Designing a minibinder against a FliG C-terminal domain-containing protein

A surface that mixes leucines and methionines with serines and acidic side chains poses a chemical problem: a binder has to cover the greasy groups while leaving the polar ones either water or a hydrogen-bond partner. Such was the largely helical site on this target, the flagellar motor switch protein FliG C-terminal domain-containing protein from the Bacillus cereus group.

Target sequence: MKKRSGYKLNIYRATFYGSNGEAFKTLIKAKDLTSAKSEVEGALDKQGYFEVEGKGNRYFVVSKNNLVFVEYEVLLNEDALGFLDLMKLDKESLGNILNQISDLTLLAVALSDIKKSEQEIIFDALSLDKQEMLKKAMDELWTVSLSEIYMAQEMISNLAALNVKKRGA

Starting minibinder, 69 residues: MESSFERFLREHPEFKEAYEELKRRLPEEDLRILERFARNATEAEQMVAIQVTFAKKLGSLEAYSLLYQ

Structure prediction before any mutation:
């Protein structure tokens, strides 16, 4: 059976504020904020507590009876587009992201398992000098593993999300 | 003779600590991938490279404990 994800897992810091003034923080991997909240709230509703792994292989139990509220903070961004979704941006938006990549070897690795027609979308969004740089990087590329490809794609997706959030100078 | 990556690590002690942990725990192949992408990169690219490597290879809890305190 095939699971249709196309989703990236984000990292949320959940801070549990207790009625005794104590606060406890943990990390939750989830596709979006709603899923992170559902994981926590579901456990609290069903069993009255939420068990979390802490630093140094310690485990903590957060009791519903002592909990006032939970604060969620995204740490690895929930706004990151998947690499394939990035290619659905208009040419100008895609170009603004991609022309900021300093080493086009990263991009060449990321494109290694992508169809030529989609590679052309990326290629055409770059400035002319970066198009030549990318062509050279792809021609000189070693035999990349799937692990390398997926890492490069994830790095680009996270750079894209960072640049979307970047304020002006 | 300081490289841009060495400068980045010096200026960002939490990332230096994270990088040293990656050096201890990653297979050499994965470390070479990280170092290749960080070598001639901007500060933002260097941060993302370390963060993504941690999240994908060591898990997000460990990334949190080292980078976000």
């Amino acid at each position: 059976m095939k699971k249709r994800s196309g989703y990236k897992l984000n990292i949320y810091r959940a801070t549990f504020y207790g009625s005794n003034g104590e606060a406890f923080k943990t990390l939750i991997k989830a596709k979006d904020l709603t899923s992170a909240k559902s994981e926590v709230e579901g456990a609290l509703d069903k069993q009255g507590y939420f068990e979390v792994e802490g630093k140094g292989n310690r485990y903590f139990v957060v009791s519903k009876n002592n909990l006032v509220f939970v604060e969620y903070e995204v740490l690895l961004n929930e706004d990151a587009l998947g690499f394939l979704d990035l290619m659905k941006l208009d040419k100008e938006s895609l170009g603004n992201i991609l022309n900021q990549i300093s080493d086009l070897t990263l991009l060449a690795v990321a494109l290694s398992d992508i169809k030529k027609s989609e590679q052309e979308i990326i290629f055409d969004a770059l400035s002319l000098d970066k198009q030549e740089m990318l062509k050279k990087a792809m021609d000189e590329l070693w035999t990349v593993s799937l692990s390398e490809i997926y890492m490069a794609q994830e790095m680009i997706s996270n750079l894209a999300a960072l640049n979307v959030k970047k304020r002006g100078a | 003779m300081e490289s841009s990556f060495e400068r980045f690590l010096r200026e960002h002690p939490e990332f230096k600590e994270a990088y040293e942990e990656l050096k201890r725990r990653l297979p050499e192949e994965d470390l070479r991938i990280l170092e290749r992408f960080a070598r001639n990169a901007t500060e933002a690219e260097q941060m993302v490279a370390i963060q993504v490597t941690f999240a994908k290879k060591l898990g997000s809890l460990e990334a949190y404990s080292l980078l976000y305190q």

At the start, binder helix 3 set Phe37 against target Leu106, Val109, Ala152 and Met155, and paired Arg36 with target Glu148. Helix 4 lay along the target helix bearing Met155, and helix 5 reached target strand residues Leu27 and Leu75. All structures and outcomes here are computed predictions, and none was checked by experiment. Each trial was built on and compared with the baseline, meaning the best design up to that point.

Trial 1. V48M in helix 4 and Y68F in helix 5 were together predicted to be beneficial. Val48 had rested on target Met155 and Leu159, whereas the longer methionine reached Asn158 and Leu162. Position 68 lost steady contact with target Leu75. The binder shifted, and its Glu29 and Asp30 gained hydrogen bonds to target Ser145 and Ser147, respectively, which may have outweighed some lost packing by binder Arg36 and Phe37. This became the baseline.

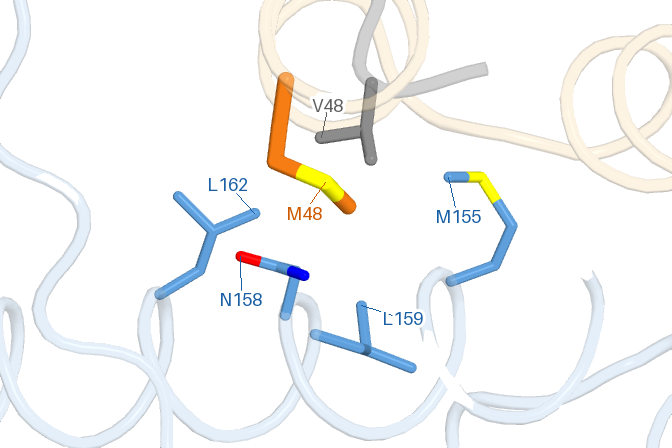
V48M, with the old side chain in gray, the new one in orange, and target Met155, Asn158, Leu159 and Leu162 in blue. Throughout, dashed lines are the polar contacts of just the one model drawn; a bond that most other predictions lack is treated as absent in the text.

Trial 2. E29K in helix 3 with A49F in helix 4 was computed to be strongly unfavorable. Glu29 had hydrogen-bonded to target Ser145, and Ala49 had only grazed target Met155. The variant could not be placed reliably, although lysine might have relieved the charge repulsion with target Glu148. A lost hydrogen bond or an oversized phenyl ring could have been responsible.

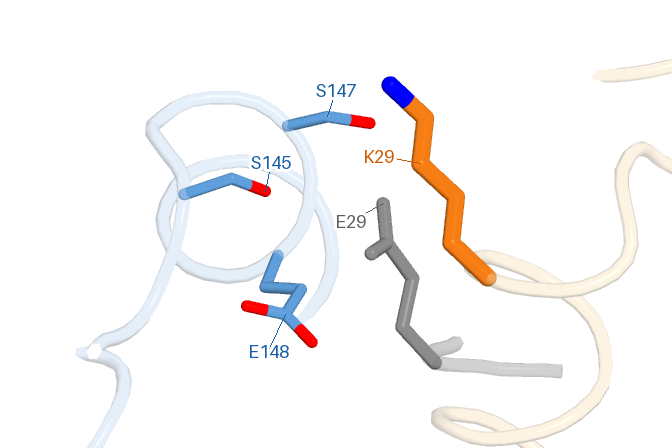
E29K beside target Ser145, Ser147 and Glu148.

Trial 3. N40G in helix 3 and L61D in helix 5 gave a poorer predicted binder. Asn40 had made only glancing contacts, and in a shifted pose Gly40 formed a backbone hydrogen bond to target Ser102. Asp61, however, gave up leucine's packing against target Leu27 and found no steady partner. A carboxylate suits a greasy neighbor poorly, and glycine can destabilize a helix, so either swap may have hurt.

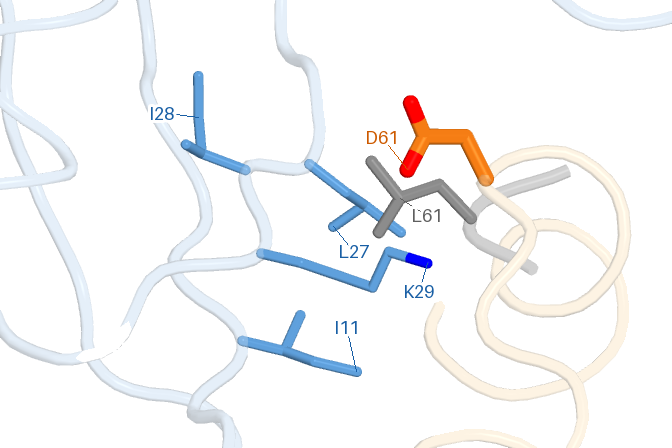
L61D with target Ile11, Leu27, Ile28 and Lys29.

Trial 4. F37H and R39L, both in helix 3, were expected to reduce affinity sharply. No dependable binding mode emerged. Phe37 had lain against target Leu106 and Met155, while Arg39 merely brushed target Asp103. Putting a smaller, polar ring between hydrophobic residues seemed the likelier problem, though the swaps were not separated.

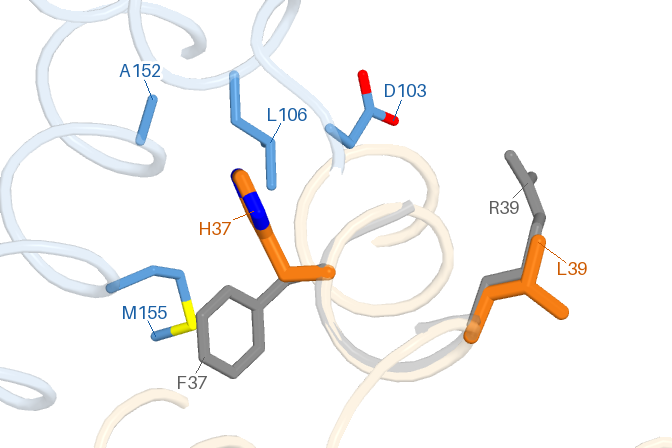
F37H and R39L, laid onto the baseline pose, with target Asp103, Leu106, Ala152 and Met155.

Trial 5. N40I, A44F and Y64F, in helices 3, 4 and 5, were predicted to be highly deleterious. Asn40 had skimmed target Ser102 and Asp103, Ala44 had skimmed target Leu162, and Tyr64 had packed against target Ile11 and Leu76. Each swap added hydrophobicity, but the modelled complex was too uncertain to show which did the damage.

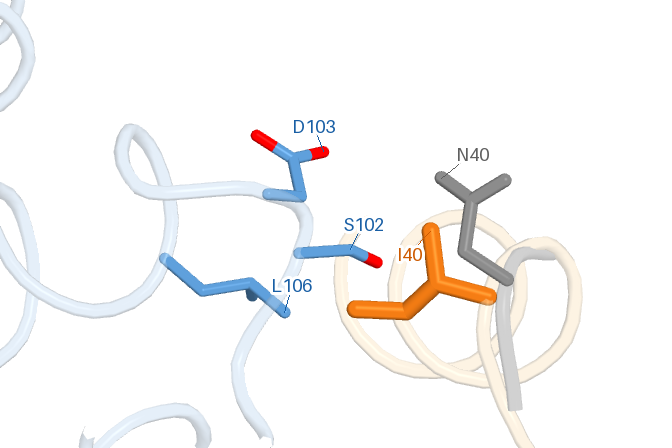
N40I, overlaid on the baseline pose, near target Ser102, Asp103 and Leu106.

Trial 6. E29H in helix 3 plus T53V in helix 4 was computed to be unfavorable. Valine touched target Met151 just as threonine had. His29 stayed against target Glu148 but lost the hydrogen bond to Ser145, and binder Leu34 came off target Met151. These losses plausibly outweighed a new contact between binder Tyr64 and target Leu27.

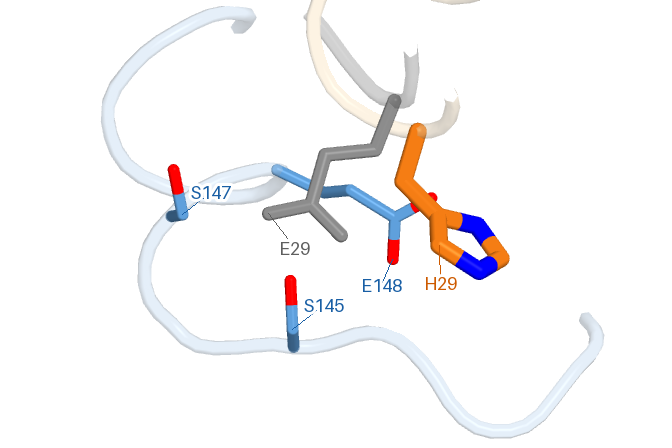
E29H with target Ser145, Ser147 and Glu148.

Trial 7. Q46E and F54M, both in helix 4, gave a better predicted binder. Gln46 had lacked a steady partner, but Glu46 hydrogen-bonded to both the backbone and side chain of Ser102, in a target loop. Loops often expose backbone NH groups, which suit a carboxylate well. The pose moved, bringing binder Asn40 into a hydrogen bond with target Asp103 and binder Leu34 onto target Met155, at the cost of some helix 4 packing. Position 54 had no steady target contact before or after, so Glu46 was the more obvious explanation, though not an isolated one. Both swaps were carried forward.

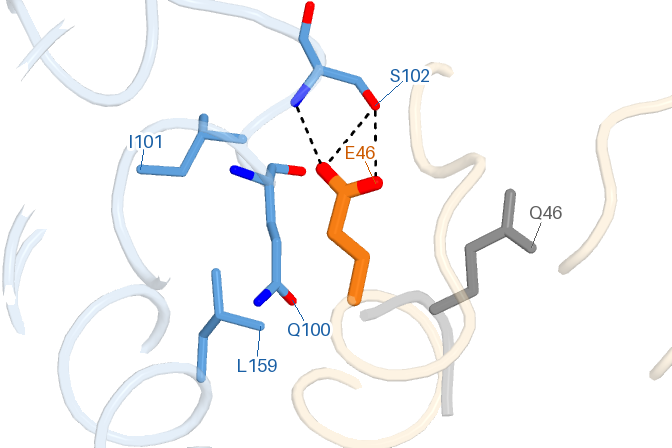
Q46E with target Gln100, Ile101, Ser102 and Leu159.

Trial 8. F37I in helix 3 and E46Y in helix 4 were expected to reduce affinity greatly. The variant had no trustworthy pose. Isoleucine may have been unable to span target Leu106 and Met155 as Phe37 had, and a bulky tyrosine probably could not reproduce the carboxylate's hold on target Ser102.

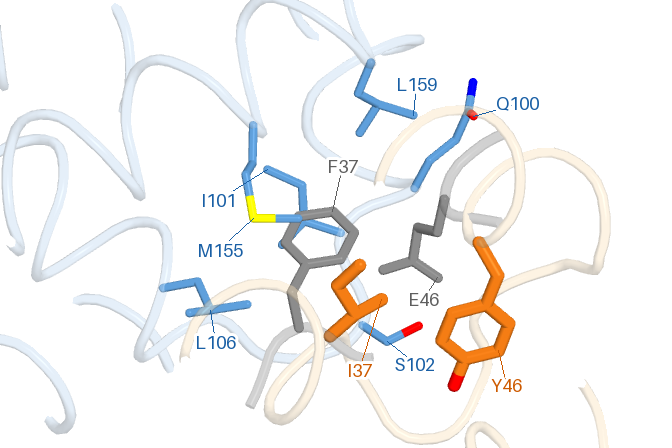
E46Y and F37I, laid onto the baseline pose, with target Ser102, Leu106 and Met155.

Trial 9. F15I and E17A in helix 2, with E45Q in helix 4, were expected to enhance affinity. Neither helix 2 position had steady target contact, and residue 45 lay against target Gln100 before and after. Elsewhere, binder Ile33 gained packing with target Leu106, and binder Tyr64 a hydrogen bond to target Glu78. Shedding negative charge may have helped near an acidic site, but contacts at the swapped positions did not explain the gain. This became the baseline.

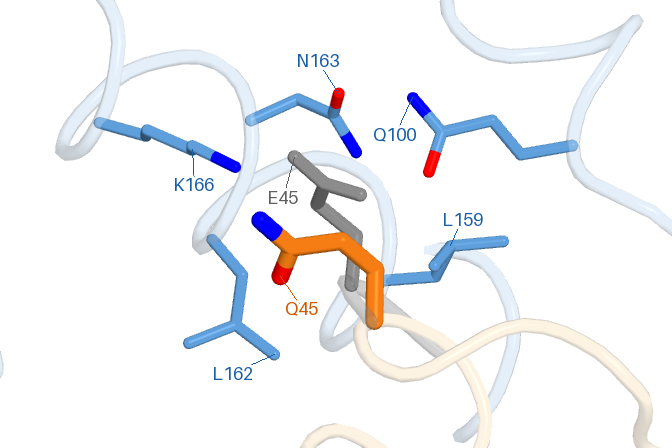
E45Q with target Gln100, Leu159, Leu162, Asn163 and Lys166.

Trial 10. D30L and I33R in helix 3 were predicted to be severely deleterious. Asp30 had hydrogen-bonded to target Ser147, and Ile33 had nestled among target Leu106, Glu148, Met151 and Ala152. The new contacts could not be read with confidence, but leucine's side chain cannot accept that bond, and arginine probably brought charge and bulk into a largely nonpolar space.

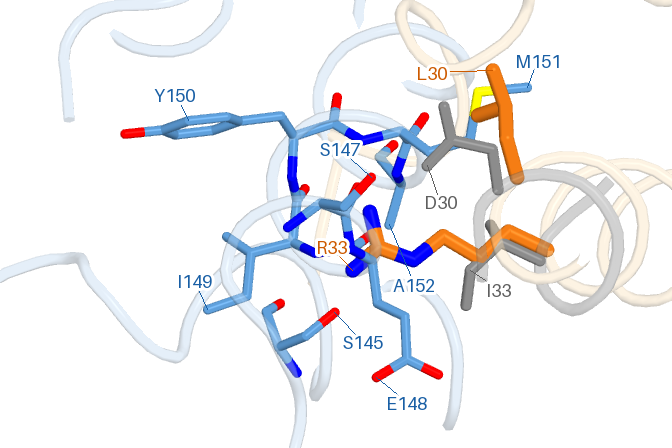
I33R and D30L, overlaid on the baseline pose, with target Ser147, Glu148, Met151 and Ala152.

Trial 11. E29R and R36L in helix 3 made a poorer predicted binder. Arg29 lay against target Glu148 without the former hydrogen bond to Ser145. Arg36 had formed a salt bridge with target Asp103 and a hydrogen bond with Thr105, whereas leucine kept only packing against Thr105. A new salt bridge from binder Lys56 to target Glu78 apparently did not compensate.

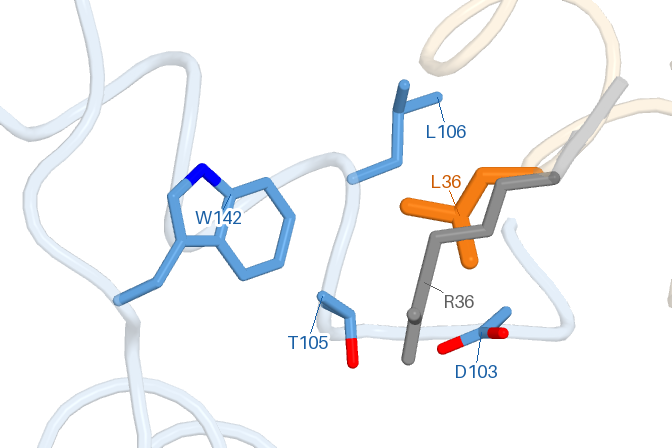
R36L with target Asp103, Thr105, Leu106 and Trp142.

Trial 12. A49R and K57H in helix 4 were computed to be very unfavorable. Ala49 had sat against target Asn158 and Leu159, and Lys57 had formed a salt bridge with target Glu154. No reliable complex was obtained. Arginine may have been too large, like phenylalanine in trial 2, and a mostly neutral histidine would be a weak substitute in the ion pair.

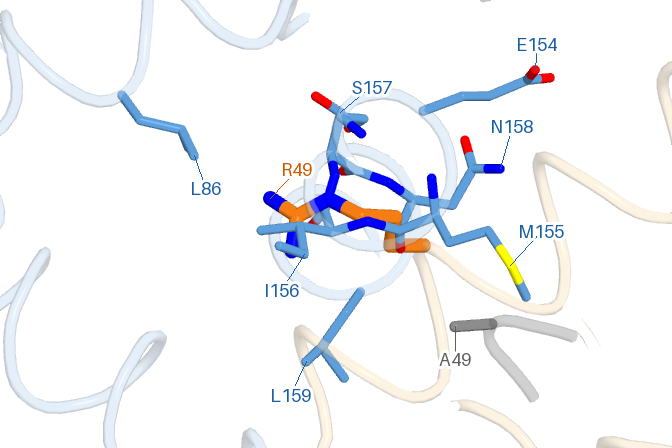
A49R, laid onto the baseline pose, with target Glu154, Met155, Asn158 and Leu159.

Trial 13. E29H and N40R in helix 3 were predicted to be deleterious. Arg40 replaced asparagine's hydrogen bond to target Asp103 with a salt bridge and also bonded to Thr105. Farther along the helix, however, His29 lost the bond to target Ser145, and binder Asp30 lost its bond to target Ser147. An attractive local gain seemed to be outweighed by losses elsewhere.

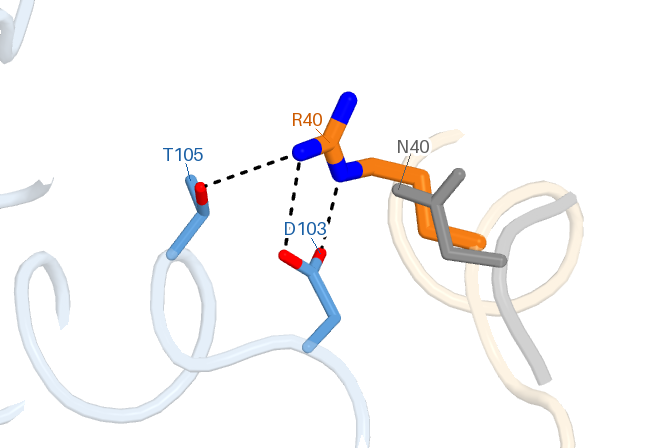
N40R beside target Asp103 and Thr105.

Trial 14. N40F in helix 3 with Q45V in helix 4 was expected to reduce affinity. Phe40 touched target Asp103 and Thr105 but lacked asparagine's hydrogen bond, while residue 45 moved from target Gln100 to Leu159. Binder Asp30 again lost its bond to target Ser147. Covering a carboxylate with a nonpolar ring may have cost more than the added packing returned.

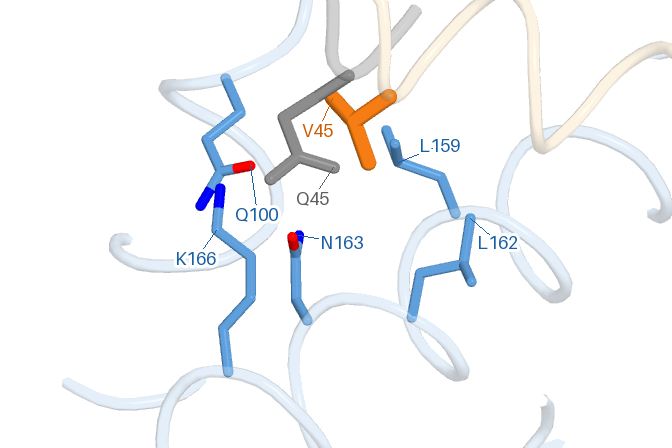
Q45V with target Gln100, Leu159 and Leu162.

Trial 15. L34I in helix 3 and A41G in the following loop gave a much poorer predicted binder. Ile34 added target Met151 to leucine's contact with Met155, and residue 41 remained at the fringe. Yet the pose shifted, parting binder Asp30 from its hydrogen bond to target Ser147 and binder Ile33 from target Leu106. Isoleucine's branching near the backbone, or a looser loop, may have changed how the helix sat.

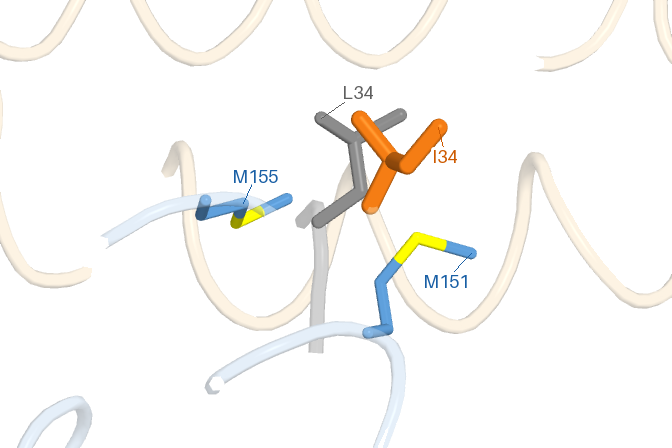
L34I with target Met151 and Met155.

Trial 16. T53Q in helix 4 and Y64S in helix 5 were computed to be strongly unfavorable. In a shifted pose, Gln53 retained threonine's hydrogen bond to target Asn158, added one to Glu154, and packed against Met151 and Met155. Ser64 only grazed target Leu27, giving up tyrosine's packing with target Ile11 and Leu76 and its bond to Glu78. Losing the aromatic side chain was the more evident liability.

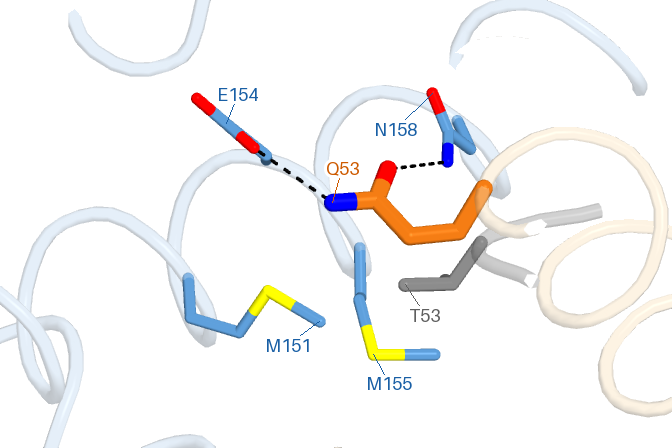
T53Q with target Met151, Glu154, Met155 and Asn158.

Trial 17. I33A in helix 3 and K56Y in helix 4 were predicted to be highly deleterious. Alanine still touched target Glu148 and Met151 but no longer reached Leu106 or Ala152. Tyr56 packed against target Ile11 and Leu76, losing lysine's hydrogen bond to target Asn158. Binder Arg36 also let go of target Asp103 and Thr105, suggesting that the disruption spread beyond the swapped residues.

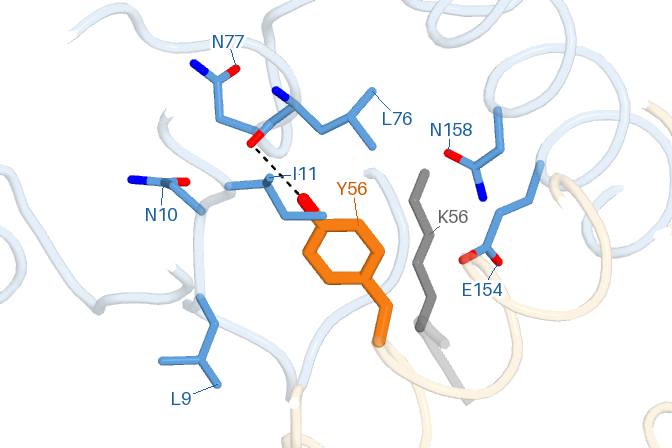
K56Y with target Ile11, Leu76, Glu154 and Asn158.

The best design overall came from trial 9. It carried F15I, E17A, E45Q, Q46E, V48M, F54M and Y68F, and was a far better predicted binder than the start, with a confidently modelled interface.

Final sequence: MESSFERFLREHPEIKAAYEELKRRLPEEDLRILERFARNATEAQEMMAIQVTMAKKLGSLEAYSLLFQ

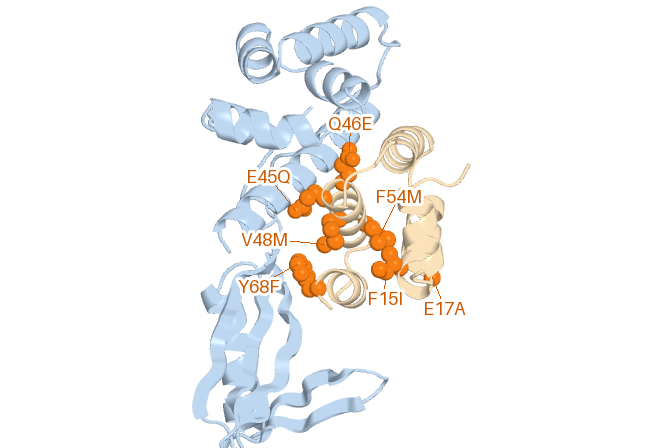
The whole final complex, with the target in pale blue, the binder in pale orange, and side chains that differ from the start as orange spheres.

Because swaps always came in groups, the preferences of individual positions remain inferences. The predictions favored a hydrophobic center of binder Ile33, Leu34 and Phe37 over target Leu106, Met151, Ala152 and Met155. Beside it, they favored a small residue at binder position 49, Met48 and Val52 against target Leu162, and a tyrosine at binder position 64 against target Ile11, Leu76 and Glu78.

Around that center, they favored matched polar groups: binder carboxylates at 29, 30 and 46 for target Ser145, Ser147 and Ser102, binder Arg36 and Asn40 for target Asp103, and binder Lys56 and Lys57 for target Asn158 and Glu154. They disfavored designs that shrank the central side chains or made them polar, added bulk at 49, replaced Glu29 with lysine, arginine or histidine, or traded the surrounding hydrogen bonds for greasy contacts.